Client: The target is a bacterial addiction module toxin of the HicA family: MGRLAGFDYRTVSRRLKKFGFEFCWQAAGSHEIWFCRKSGRYTTIPNHPGDLPEGTLRAILKQAGISPDEFLKK

The starting antibody Fv, with its heavy chain (HC) and light chain (LC) each numbered sequentially, is: VH: QVQLVQSGAEVKKPGSSVKVSCKASGYTFSDYLIEWVRQAPGQGLEWMGIIYPVFDFADYNQRFKGRVTITADESTSTAYMELSSLRSEDTAVYYCARSSRKRKFHLDLWGQGTLVTVSS VL: DIVMTQTPLSLSVTPGQPASISCRSSQSIVNKFYITGLHWYLQKPGQSPQLLIYEVSNRFSGVPDRFSGSGSGTDFTLKISRVEAEDVGVYYCMQLYVGKGTFGQGTKLEIK

Consultant: Every structure and binding outcome we discuss is computed, not measured.

Client: The first mutant combines HC R101K, HC F105S and LC V98L. HC Arg101 touches target Gln63, HC Phe105 target Trp25 and Tyr42, and LC Val98 target Trp25. Are these replacements worth keeping?

Consultant: No, predicted binding declines, and no reliable pose emerges. Losing the aromatic ring may matter, but the three effects cannot be separated.

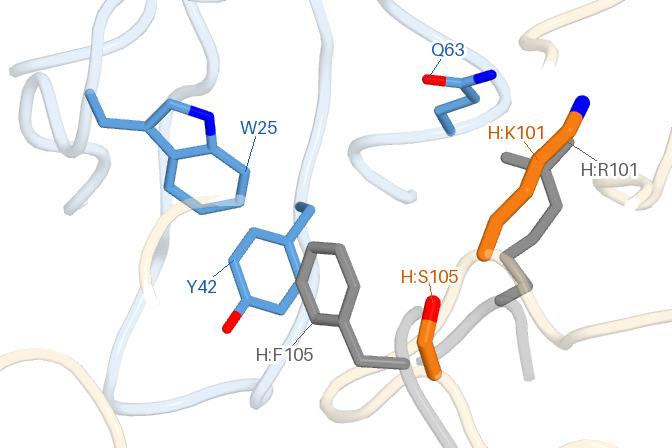
HC R101K and F105S, with old side chains in gray, new ones in orange, and target Trp25, Tyr42 and Gln63 in blue. These views use one predicted model apiece and draw its polar contacts as dashes; the text counts only contacts that most of the models share.

Client: LC Phe33 rests against target Glu22, Cys24, Phe35 and Arg37. Is LC F33Y stronger or weaker than the parent sequence, our best so far?

Consultant: Weaker, in the prediction. Its placement is uncertain, but the added hydroxyl may be hard to accommodate.

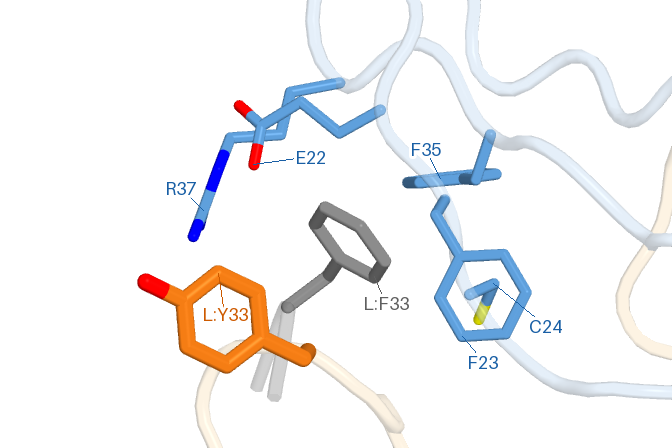
LC F33Y overlaid on the parent's pose, with target Glu22, Phe23, Cys24, Phe35 and Arg37.

Client: If we replace that same ring through LC F33E, should we expect improvement?

Consultant: No, expect a decline, again without a dependable pose. A possible charge pairing with target Arg37 apparently cannot substitute for nonpolar packing.

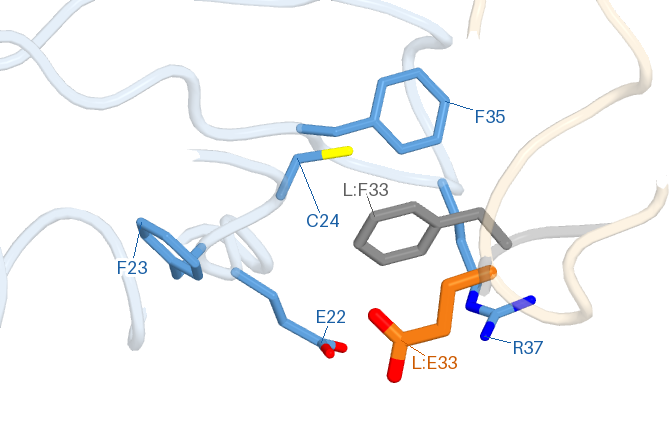
LC F33E overlaid on the parent's pose, with target Glu22, Phe23, Cys24, Phe35 and Arg37.

Client: Any benefit from HC R101Y, where the CDR-H3 arginine leans on target Gln63?

Consultant: Yes, a predicted benefit, so it enters the parent sequence. Tyrosine packs against target Tyr42 and Gln63 and hydrogen-bonds to the latter, while HC Lys102 gains contact with target Arg41. A ring with a polar tip seems to suit this mixed surface.

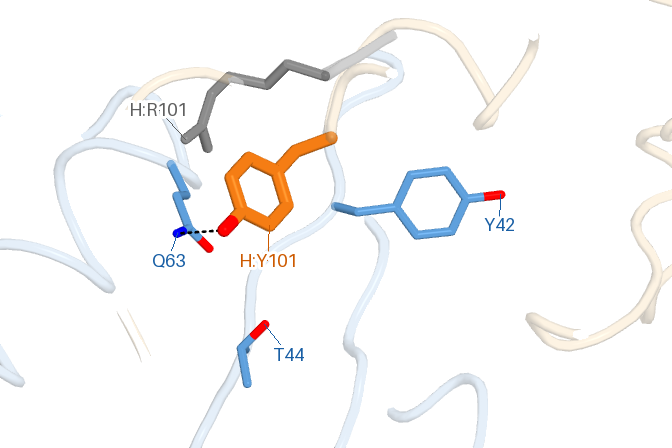
HC R101Y with target Tyr42, Thr44 and Gln63.

Client: HC Asp59 touches target Ala28 and hydrogen-bonds to its backbone. Would HC D59M be worth adopting?

Consultant: No, predicted binding falls sharply, leaving no trustworthy pose. Methionine is longer and lacks the carboxylate, so it probably fits poorly against that backbone.

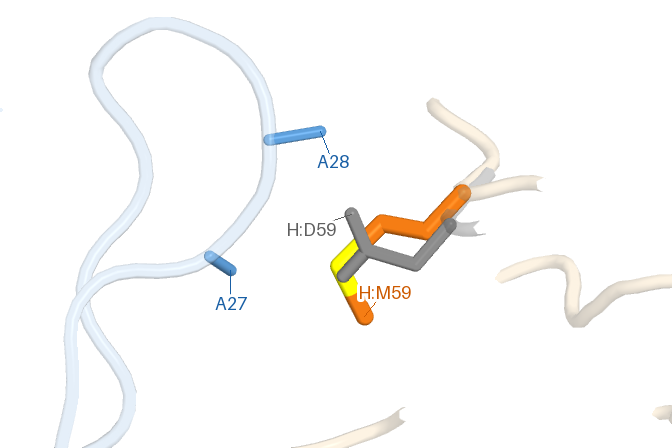
HC D59M with target Ala27 and Ala28.

Client: HC Tyr52, in CDR-H2, lies against target Ile33. Does HC Y52L make a stronger binder or a weaker one?

Consultant: A much weaker one, as modelled. The geometry is unresolved, though leucine may be a poor substitute for the flat ring.

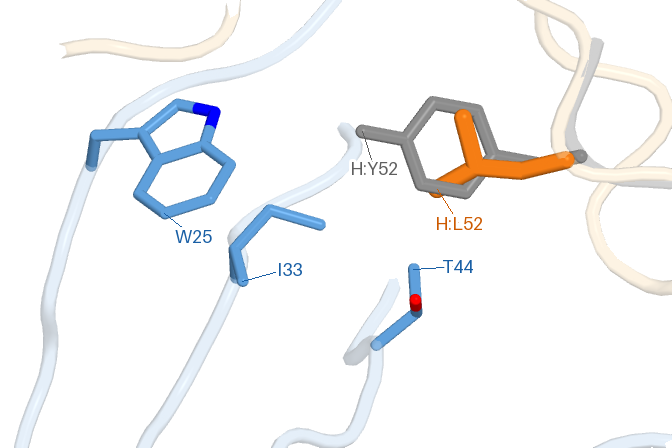
HC Y52L overlaid on the parent's pose, with target Trp25, Ile33 and Thr44.

Client: HC Phe105 contacts target Trp25 and Tyr42. Should we expect HC F105I to improve things?

Consultant: No, expect weaker binding. There is no convincing pose, but those two aromatic residues plausibly prefer a ring to a branched side chain.

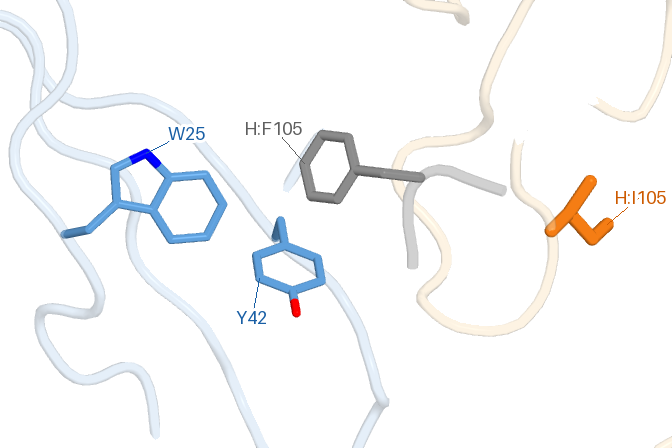
HC F105I overlaid on the parent's pose, with target Trp25 and Tyr42.

Client: LC Val98, in CDR-L3, also touches target Trp25. Any gain from LC V98K?

Consultant: Yes, a predicted gain, and it carries forward. Lysine keeps the packing, and its backbone hydrogen-bonds to target Trp25. The benefit may therefore owe more to loop position than to charge.

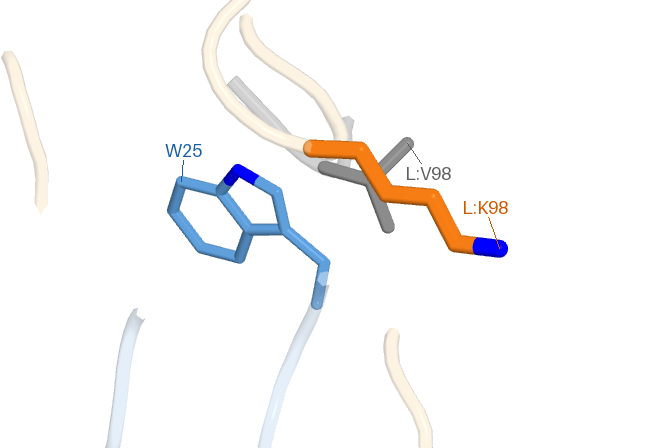
LC V98K with target Trp25.

Client: Next door, LC Gly99 only grazes target Trp25. Would LC G99E be worth keeping?

Consultant: No, computed binding drops steeply. Glutamate reaches target Ala27, but the hydrogen bonds from HC Asp59 to target Ala28 and from LC Lys98 to target Trp25 disappear. A side chain here probably displaces its neighbors.

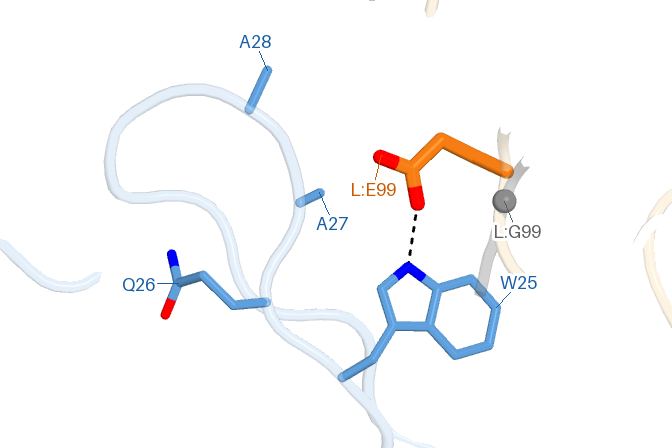
LC G99E with target Trp25, Gln26, Ala27 and Ala28.

Client: HC Lys102 now just brushes target Gly40. Is HC K102P stronger or weaker than the parent sequence?

Consultant: Stronger, by prediction, and it is retained. Proline contacts target Tyr42 and Gln63 and makes a backbone-to-backbone hydrogen bond with that tyrosine. HC Tyr101 adds packing against target Thr43 and hydrogen bonds to target Thr44's backbone and side chain. Proline may brace the loop favorably, outweighing the loss of HC Asp59's hydrogen bond.

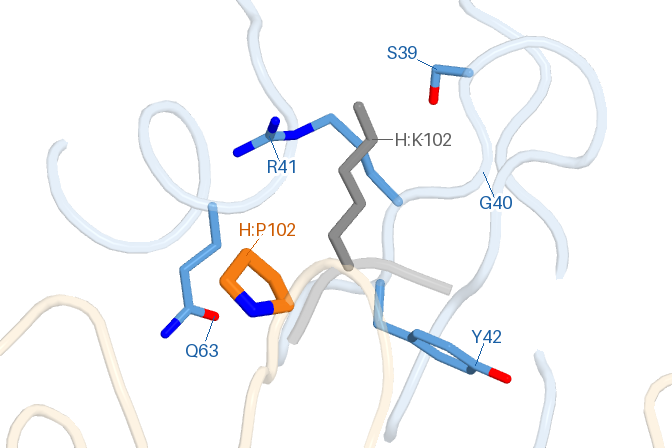
HC K102P with target Ser39, Gly40, Arg41, Tyr42 and Gln63.

Client: Consider HC V54A, HC K104A and LC K98Y together. HC Val54 touches target Ala59, HC Lys104 has no consistent partner, and LC Lys98 packs and bonds with target Trp25. Should we expect improvement?

Consultant: Yes, improvement is expected, and all three join the parent sequence. LC Tyr98 preserves both interactions with target Trp25 and adds target Cys24. HC Ala54 skims target Ala59 and Gln63, HC Ala104 skims target Tyr42, and HC Asp31 gains packing against target Lys62. The broader tyrosine may help, but no replacement can be credited alone.

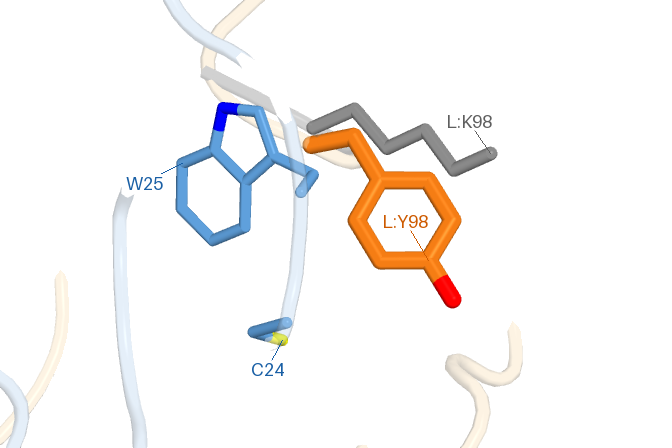
LC K98Y with target Cys24 and Trp25.

Client: Any benefit from combining HC F57H, HC P102L and LC I35V? HC Phe57 covers target Ala27, Ala28, His31 and Thr44. HC Pro102 bonds to target Tyr42 and touches target Gln63, while LC Ile35 meets target Phe35.

Consultant: None; the set is a large predicted liability. HC His57 retains only target Ala28 and His31, HC Leu102 trades proline's contacts for target Arg41, and LC Val35 keeps its partner. HC Tyr101 loses target Thr43 and its bond to target Thr44's backbone, and HC Asp31 loses its packing. A disturbed CDR-H3 may contribute, although the causes are entangled.

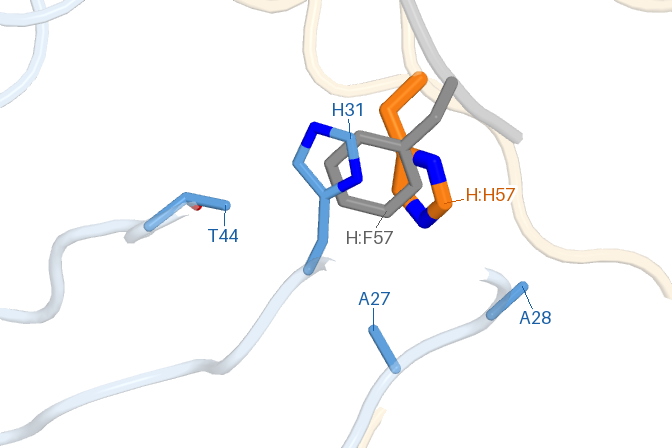
HC F57H with target Ala27, Ala28, His31 and Thr44.

Client: What about replacing only that broadly contacting phenylalanine, with HC F57V: stronger or weaker?

Consultant: Predicted to be weaker. Valine holds target Ala28 and His31 but misses Ala27 and Thr44. It seems too small, even though HC Phe55 picks up target His31.

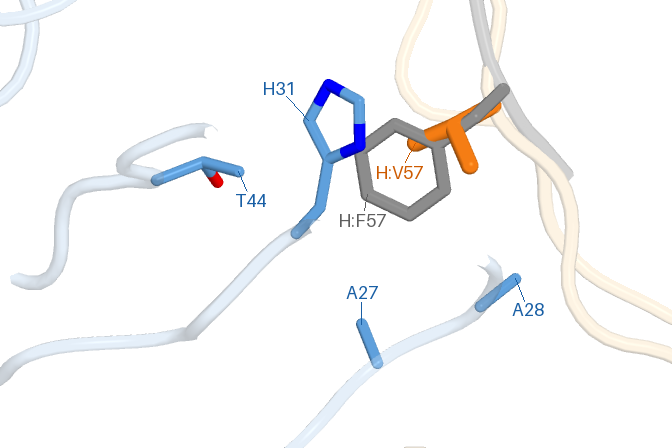
HC F57V with target Ala27, Ala28, His31 and Thr44.

Client: HC Tyr52 still sits against target Ile33. Should HC Y52L improve the current parent sequence?

Consultant: No, expect a decline here too. Leucine contacts target Thr44 instead of Ile33, while HC Phe57 loses that threonine. The tyrosine may help position its neighbor as well as touching the target.

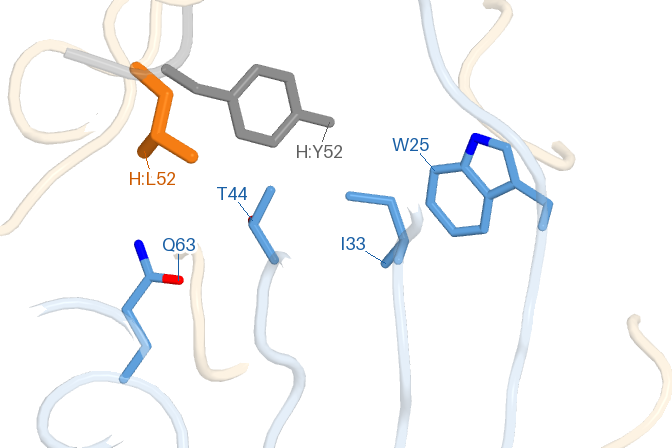
HC Y52L with target Trp25, Ile33, Thr44 and Gln63.

Client: Any advantage in LC G99L, at the glycine that lightly touches target Trp25?

Consultant: None; it carries a heavy predicted cost. Leucine packs against target Trp25 and Ile33, but LC Tyr98 loses target Cys24 and its hydrogen bond to target Trp25. Charged and nonpolar replacements both break that bond, suggesting the loop needs glycine's small size or backbone freedom.

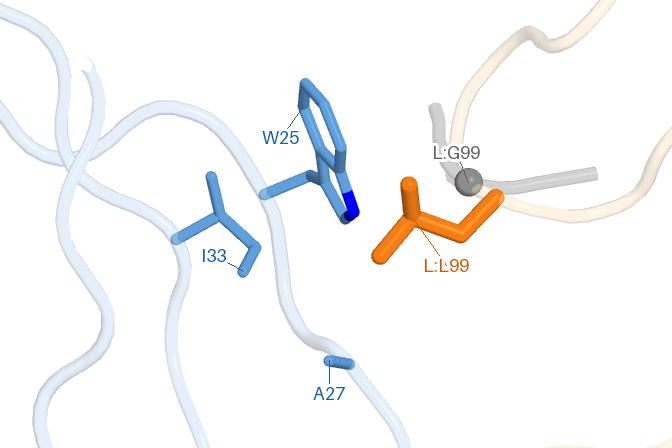
LC G99L with target Trp25, Ala27 and Ile33.

Client: Would HC F57Q be worth adopting, in place of the ring spanning target Ala27, Ala28, His31 and Thr44?

Consultant: No, modelled binding declines. Glutamine reaches only target Ala28 and His31, as valine and histidine do. Covering the whole patch seems to take a broad nonpolar ring.

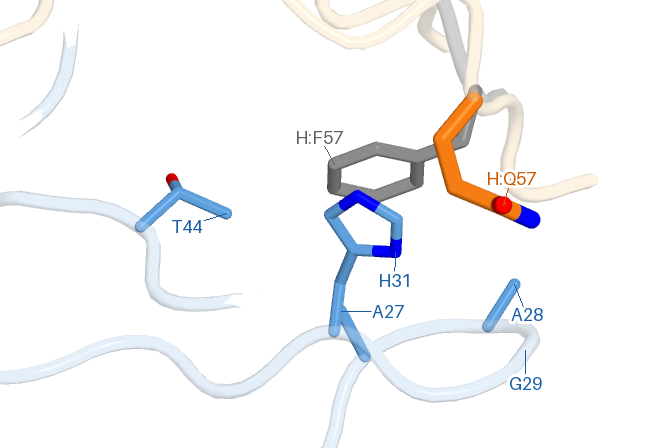
HC F57Q with target Ala27, Ala28, Gly29, His31 and Thr44.

Client: Which design ranks highest overall?

Consultant: The one carrying HC V54A, R101Y, K102P and K104A with LC V98Y. It is predicted to bind far better than the start, with a confidently modelled interface: VH: QVQLVQSGAEVKKPGSSVKVSCKASGYTFSDYLIEWVRQAPGQGLEWMGIIYPAFDFADYNQRFKGRVTITADESTSTAYMELSSLRSEDTAVYYCARSSYPRAFHLDLWGQGTLVTVSS VL: DIVMTQTPLSLSVTPGQPASISCRSSQSIVNKFYITGLHWYLQKPGQSPQLLIYEVSNRFSGVPDRFSGSGSGTDFTLKISRVEAEDVGVYYCMQLYYGKGTFGQGTKLEIK

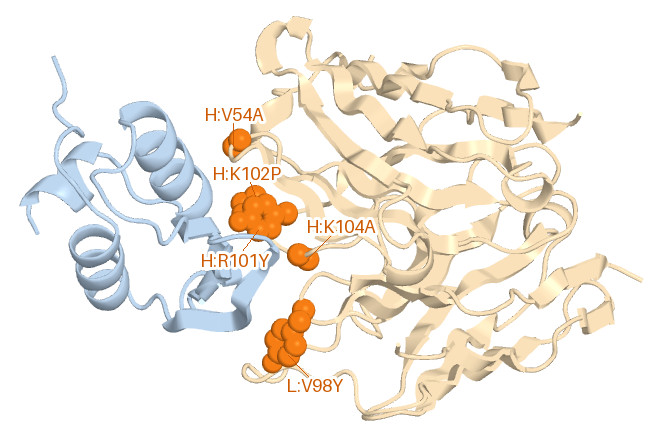
The final complex, with the target pale blue, the binder pale orange and side chains that differ from the start as orange spheres.

Client: So what does this target want from a binder?

Consultant: The predictions favor aromatic rings against its strands: HC Tyr52, Phe57 and Phe105, and LC Phe33. In CDR-H3, they favor HC Tyr101 for packing and hydrogen bonding around target Tyr42, Thr44 and Gln63, followed by HC Pro102 pairing with the target's backbone. At LC position 98, lysine and tyrosine both support a backbone hydrogen bond to target Trp25.

They also favor the short, acidic HC Asp59, whose bond to target Ala28 is present again in the top design. HC Phe55 lies against the target's helix and HC Asp31 forms a salt bridge with target Lys62, although no mutant tests either.

The predictions argue against swapping the HC rings at 52, 57 and 105 for smaller side chains, making LC Phe33 more polar, or putting bulk at LC Gly99, where new contacts come at the expense of existing ones.